The target is a DUF2218 domain-containing protein from Stappiaceae.

Target sequence: MFIVTTTAETASASKYLQQLCKHFAHKVPAEWDSASGKVCFPFGSCRMEASPTSLTIRCEADEEQKIDRMKYVIDDHLERFAWREKLTLEWCGPDSSRQD

Starting minibinder sequence: GYTVNEAKYMMTLSPAAAEQGAAELARLIVEADSYEEKKRIGRALVDEAIENGYVRQALRPIDRFVAKLENAKAEDEDVPVMVYTRLLNQLPL

Predicted starting complex, target first:
Amino acid sequence: MFIVTTTAETASASKYLQQLCKHFAHKVPAEWDSASGKVCFPFGSCRMEASPTSLTIRCEADEEQKIDRMKYVIDDHLERFAWREKLTLEWCGPDSSRQD
Amino acid sequence: GYTVNEAKYMMTLSPAAAEQGAAELARLIVEADSYEEKKRIGRALVDEAIENGYVRQALRPIDRFVAKLENAKAEDEDVPVMVYTRLLNQLPL
């Protein structure tokens, strides 16, 4: 299992979390409230947490290519929704877990 | 420049014309005097892109346009998000 994480500093974390989850829910299973969210992509899972000062996003998948797909999809959507802040995500990972 | 109706018509013609028409509509959004007019133009851009199958062509001008915004009014924030949300919903993940 591969994992990537990003934490972005923003005062609008809850707004972006809800915009993302609401948008993805049109196409995939998603659950959220003002502080947390989960999105089940066909290629992996993504969890989001919003605090007053930060948005944290954690993605998991069983292949690095699927991780790359989730990073692209999230970058593509969040950076456009957050166009005013010019929010650019810095991803940490992928960190591999033992799968053998 | 193009009026709203002329830019909408361009979006019916070809992929290249649609990209140019979307760019003109994005410019008209900025130049509009009211938030209500900005929303009306944004909705027209979205509707034309979806109806004519030029969603990807419409995204590129909007990306270039918002990259140039430095001191946009607070009300402008909702219009790009509305356009992006509607257009991205038409594309596969």
């Amino acid at each position: 299992m591969f994992i990537v994480t990003t934490t972005a500093e923003t005062a609008s974390a809850s707004k972006y979390l809800q915009q993302l989850c609401k948008h993805f829910a049109h196409k995939v299973p998603a659950e959220w409230d003002s502080a947390s969210g989960k999105v089940c992509f066909p290629f992996g899972s993504c969890r989001m947490e919003a605090s007053p000062t930060s948005l944290t996003i954690r993605c998991e998948a069983d292949e690095e290519q699927k991780i790359d797909r989730m990073k692209y999809v999230i970058d593509d959507h969040l950076e456009r929704f957050a166009w005013r802040e010019k929010l650019t995500l810095e991803w940490c990972g992928p960190d591999s877990s033992r799968q053998d | 420049g193009y009026t709203v109706n002329e830019a909408k018509y361009m979006m019916t013609l070809s992929p290249a014309a649609a990209e140019q028409g979307a760019a003109e509509l994005a410019r008209l959004i900025v130049e509009a005097d009211s938030y209500e007019e900005k929303k009306r133009i944004g909705r027209a851009l979205v509707d034309e892109a979806i109806e004519n199958g030029y969603v990807r062509q419409a995204l590129r001008p909007i990306d270039r346009f918002v990259a140039k915004l430095e001191n946009a009014k607070a009300e402008d924030e909702d219009v790009p998000v509305m356009v992006y949300t509607r257009l991205l919903n038409q594309l596969p993940l």

All structures and outcomes described here come from computation, not from laboratory measurement.

## Step 1: K73T

K73T leaves the ranking about where it was, so the starting design stays. Lysine and threonine at this binder loop position both make a backbone hydrogen bond with target R84, a contact that apparently does not need the long, charged side chain.

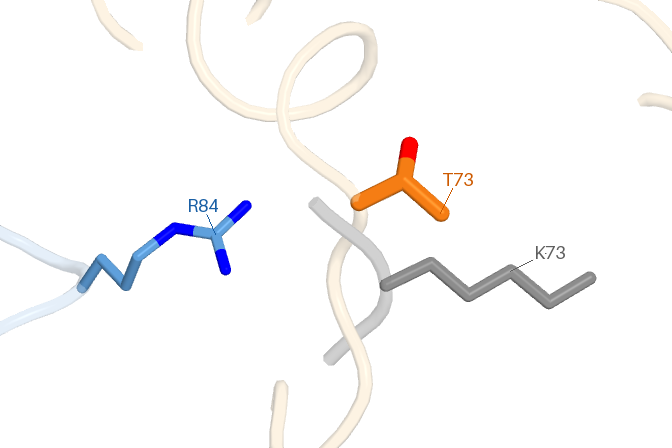
K73T beside target R84, with the old side chain in gray, the new one in orange and the target in blue. Only one of the repeated predictions is pictured each time, with dashes for its possible hydrogen bonds; some don't hold up in repeat predictions, and the text doesn't count them.

## Step 2: T85D

With T85D, predicted affinity rises sharply, and the change is kept. The threonine in binder helix 5 only grazes target H23 and F81. Aspartate hydrogen-bonds with H23, including through the backbone, and rests against F81, while binder L88 gains contact with target R80. A good hydrogen-bond acceptor facing the histidine probably accounts for the gain.

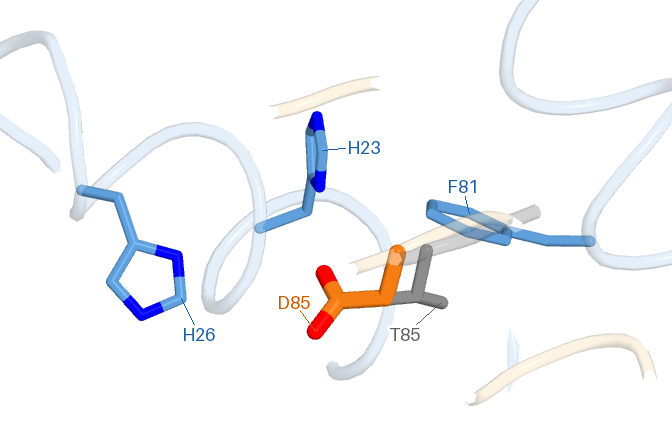
T85D with target H23, H26 and F81.

## Step 3: L69M+Y84E+N89S

L69M+Y84E+N89S ranks far lower than the best design so far and is dropped. Beforehand, binder L69 touches target W83, Y84 lies against target R80 and F81, and N89 meets target H26 and K27. The variant has no reliably modelled binding mode. Losing the aromatic surface of Y84 is a plausible cause, but the three changes cannot be separated.

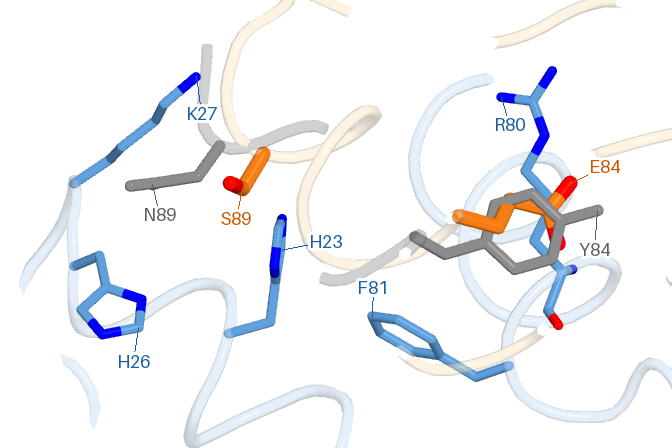
N89S and Y84E overlaid on the earlier pose, with target H23, H26, K27, R80 and F81.

## Step 4: N89D

Computed binding is about the same with N89D, which is not kept. Aspartate in helix 5 preserves the contact with target H26 and the backbone hydrogen bond with target K27. It adds a hydrogen bond to H26, and binder E77 gains contact with target W83, to no evident benefit.

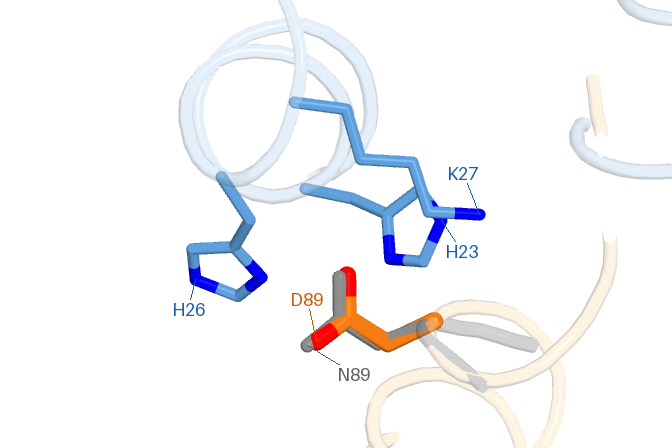
N89D with target H23, H26 and K27.

## Step 5: D63E

Predicted affinity falls with D63E, so aspartate stays. Both acids form a salt bridge from binder helix 4 to target R80, and the contacts do not explain the loss. The longer, more flexible glutamate may fit the spacing less well.

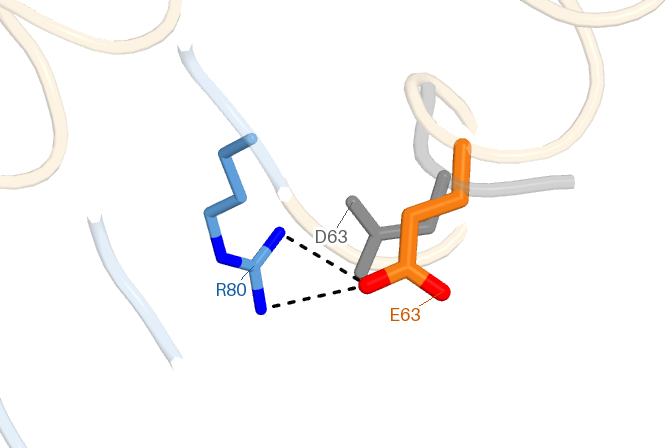
D63E beside target R80.

## Step 6: V66T+V81T+Q90Y

V66T+V81T+Q90Y sends computed binding far down and is discarded. In the best design so far, binder V66 and V81 sit against target W83 and F81, respectively, while binder Q90 just brushes target K27. The variant cannot be placed with confidence. Threonine resembles valine in shape but brings a hydroxyl to these hydrophobic contacts, which may be costly, although the new tyrosine could also contribute.

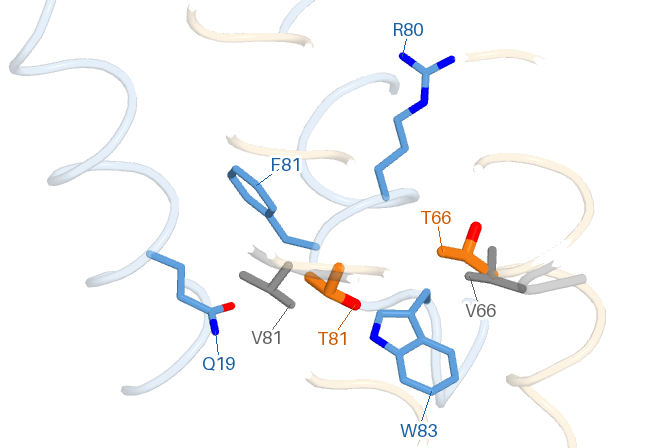
V81T and V66T overlaid on the earlier pose, with target Q19, R80, F81 and W83.

## Step 7: D63R+V66Y+A72Q

D63R+V66Y+A72Q ranks much lower and is set aside. Before the changes, binder D63 pairs with target R80, V66 contacts target W83, and A72 has a backbone hydrogen bond with target R84. No dependable pose emerges afterwards. Arginine could repel R80, and tyrosine could crowd W83, but neither effect is tested alone.

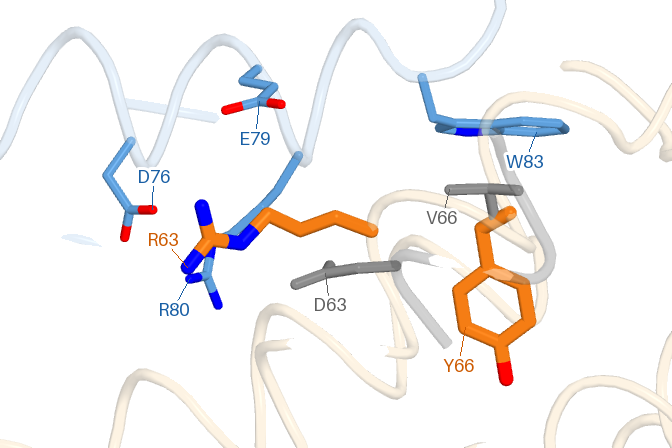
D63R and V66Y with target D76, E79, R80 and W83.

## Step 8: K73T

K73T, now in the design carrying T85D, makes little difference to predicted affinity and is not retained. The lysine here only skims target R84, and threonine has no lasting target contact, so there seems little to lose. Elsewhere, binder E77 gains contact with target W83.

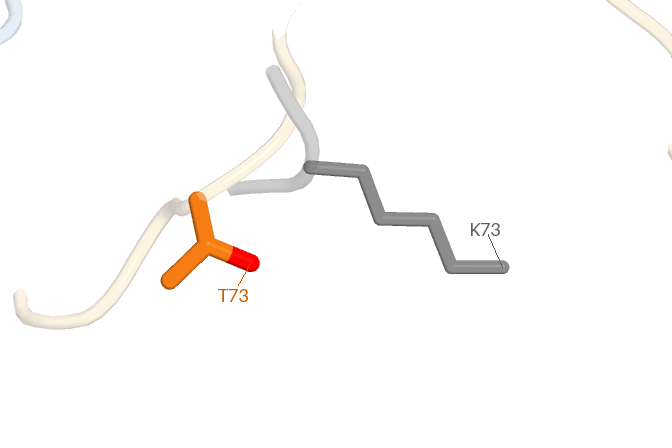
K73T, with the old binder overlaid on the new pose and no target residue near enough to draw.

## Step 9: A74D

A74D ranks about level with the best design so far, which stays in place. Both residues sit in helix 5 at the edge of contact with target R84, and the added negative charge forms no salt bridge with it.

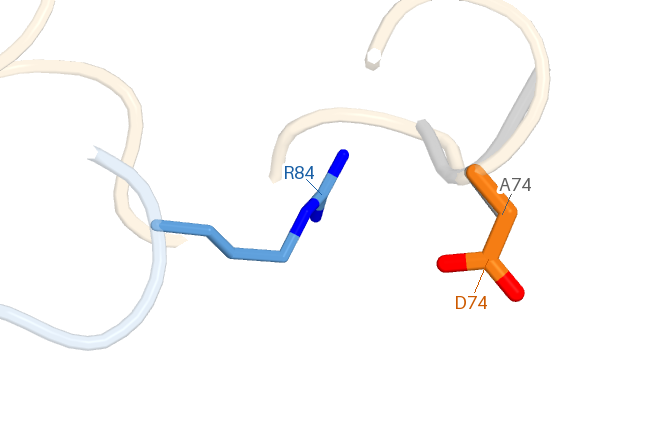
A74D beside target R84.

## Step 10: P61G

Computed binding goes up with P61G, and the change is carried forward. Neither residue makes steady contact with the target, so the effect is probably indirect: removing a rigid proline from helix 4 may let the binder settle differently. Binder E75 gains packing and a salt bridge with target R84, and binder D78 hydrogen-bonds to target W83. Meanwhile, binder D85 loses its backbone bond with target H23, and binder L88 its contact with target R80.

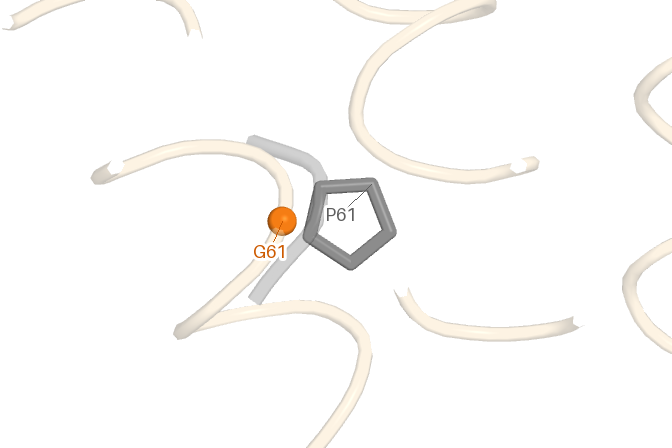
P61G, with no target residue close enough to show.

## Step 11: N89D

With G61 in place, N89D ranks lower and is rejected. Asparagine only lightly touches target H23, H26 and K27, whereas aspartate hydrogen-bonds with both histidines and, through the backbone, with K27. However, binder A72 loses contact with target W83, and target R84 loses its backbone bond with binder K73 and its packing with binder E75. These distant losses may outweigh the local gains.

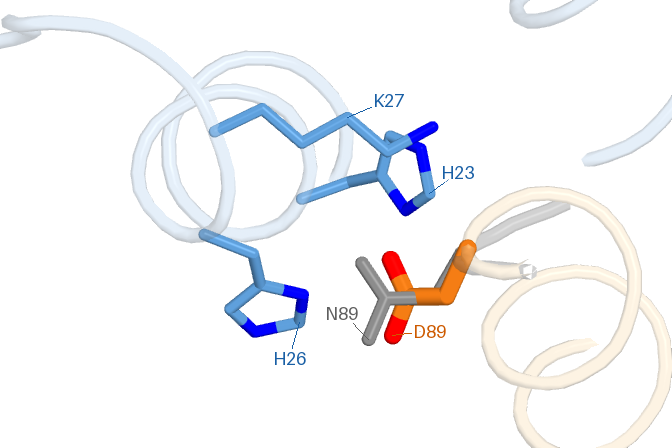
N89D alongside target H23, H26 and K27.

## Step 12: P80F

Predicted affinity holds roughly steady with P80F, so proline remains. Either ring in helix 5 lies against target W83. Nearby contacts seem to trade off: target R84 gains a backbone bond with binder A72 but loses its contacts with binder K73 and E75, while binder E77 picks up target K15 and W83.

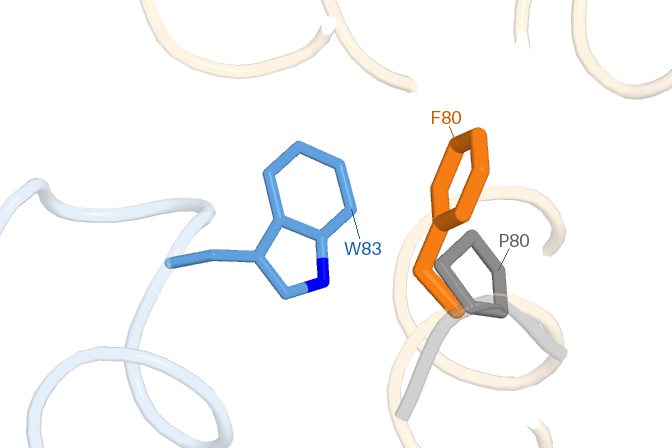
P80F beside target W83.

## Step 13: K73T+P80I+N89D

K73T+P80I+N89D ranks higher and becomes the best design so far. Binder T73 gives up the backbone bond with target R84, I80 takes over the contact with target W83, and D89 engages target H23, H26 and K27. Binder A72 gains a backbone bond with R84, and binder E77 gains packing against R84 and a salt bridge with target K15. Binder E75 and D78 lose their links to R84 and W83, respectively.

K73T and N89D bring no gain singly, which makes the branched, hydrophobic isoleucine a tempting explanation. P80I is not tested alone, however, so the credit belongs to the combination.

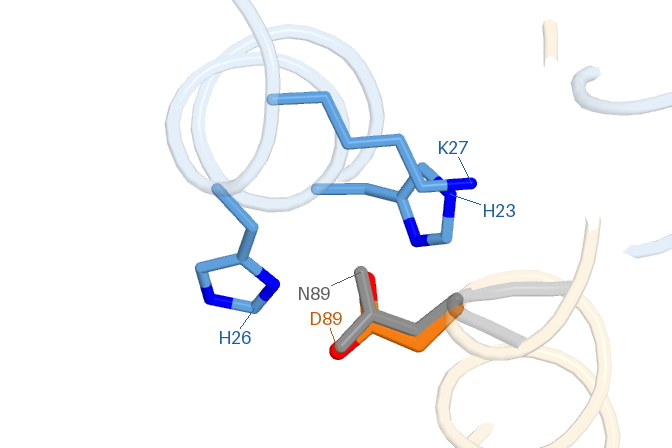
N89D from the combined variant, with target H23, H26 and K27.

## Step 14: D85N

D85N hardly moves computed binding and is not adopted. Asparagine keeps the hydrogen bond to target H23 and the contact with target F81, suggesting that shape and hydrogen bonding matter more here than charge. Binder D89 gains a hydrogen bond to H23 and loses its packing against target H26.

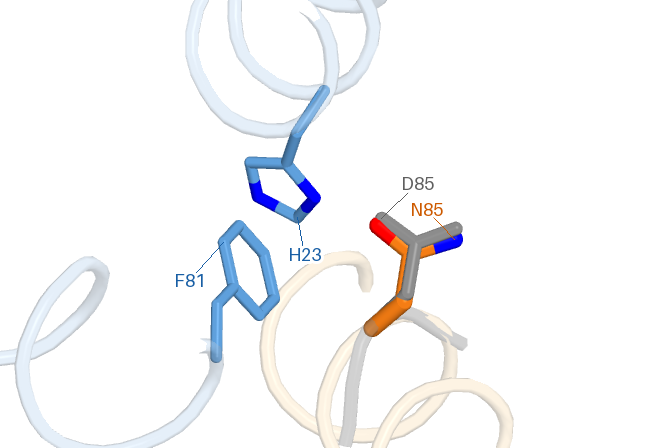
D85N with target H23 and F81.

## Step 15: L91K

The ranking is essentially unchanged by L91K, and leucine stays. This binder loop position keeps its backbone hydrogen bond with target K27. Lysine adds a salt bridge to target D76 but also approaches the positive target R80, so attraction and repulsion may cancel.

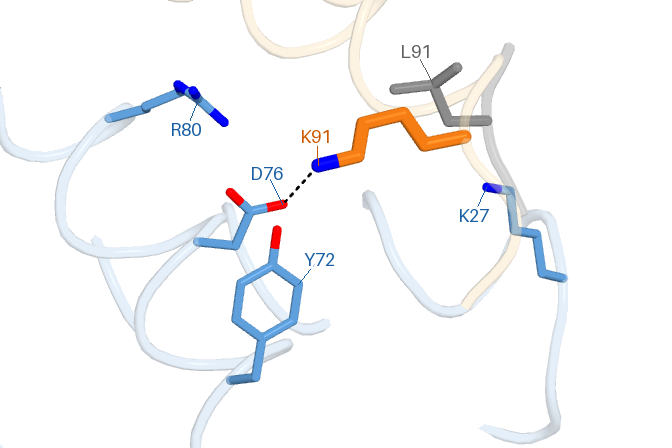
L91K with target K27, Y72, D76 and R80.

## Step 16: D89F

D89F gives about the same predicted affinity and is left out. Phenylalanine loses the hydrogen bond to target H26 and the packing against target H23, but lies against H26 and target K27 and keeps the backbone bond with the latter. Side-chain hydrogen bonding here appears dispensable.

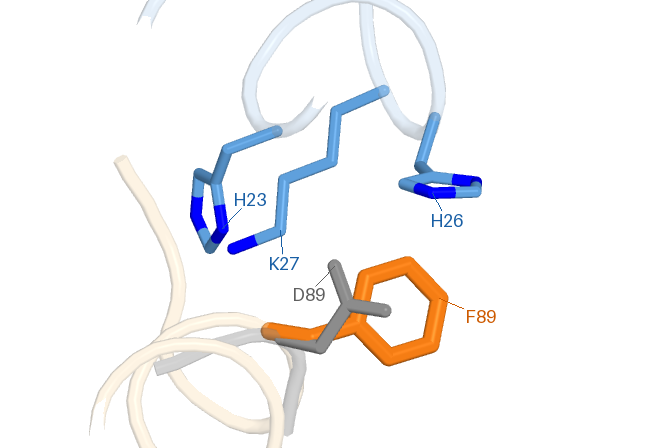
D89F with target H23, H26 and K27.

## Step 17: D89G

Computed binding stays about level with D89G, so aspartate is retained. Glycine makes only glancing contact with target H23 and K27 and loses the hydrogen bonds to target H26 and K27. That removing the side chain costs so little suggests this position contributes little directly.

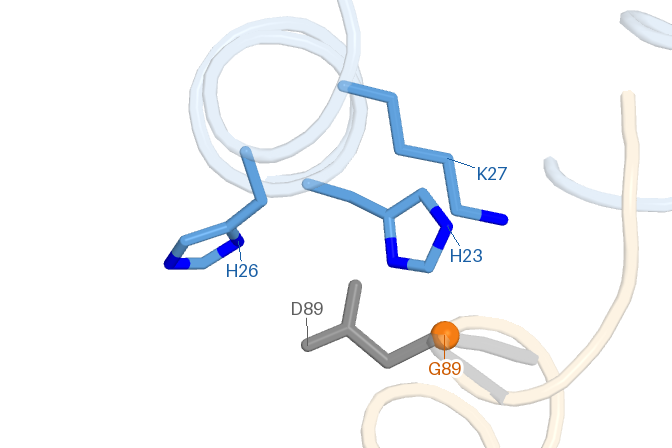
D89G with target H23, H26 and K27.

## Final design

The best design overall carries P61G+K73T+P80I+T85D+N89D. It ranks far higher than the start, and its interface is predicted with confidence.

Final sequence: GYTVNEAKYMMTLSPAAAEQGAAELARLIVEADSYEEKKRIGRALVDEAIENGYVRQALRGIDRFVAKLENATAEDEDVIVMVYDRLLDQLPL

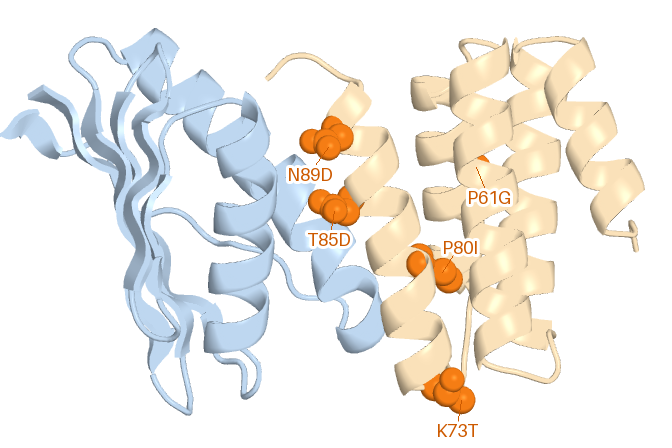
The final complex, with the target in pale blue, the binder in pale orange and side chains that differ from the start as orange spheres.

## What the predictions favor

The predictions favor a binder that covers target F81 and W83 with hydrophobic side chains. Binder V66, L69, A72, I80 and Y84 gather around W83, while binder V81 and L88 meet F81. Binder L93, never varied, lies against target F24, K27, F41 and F43.

Among the polar contacts, the clearest preference is for a short hydrogen-bonding residue, aspartate or asparagine, at binder position 85 facing target H23. At binder position 63, aspartate is favored over glutamate opposite target R80. Binder E77 forms salt bridges with target K15 and R84, though its importance is untested. Away from direct contact, glycine is favored over proline at binder position 61.

Binder positions 73, 74 and 91 tolerate the changes tried. Position 89 accepts very different residues, although the effect of aspartate there depends on the rest of the binder, and extra contacts alone do not ensure higher predicted affinity. The main things to avoid, judging only from combined changes, appear to be polar or oversized replacements in the patch covering target F81 and W83, and a positive charge in place of binder D63.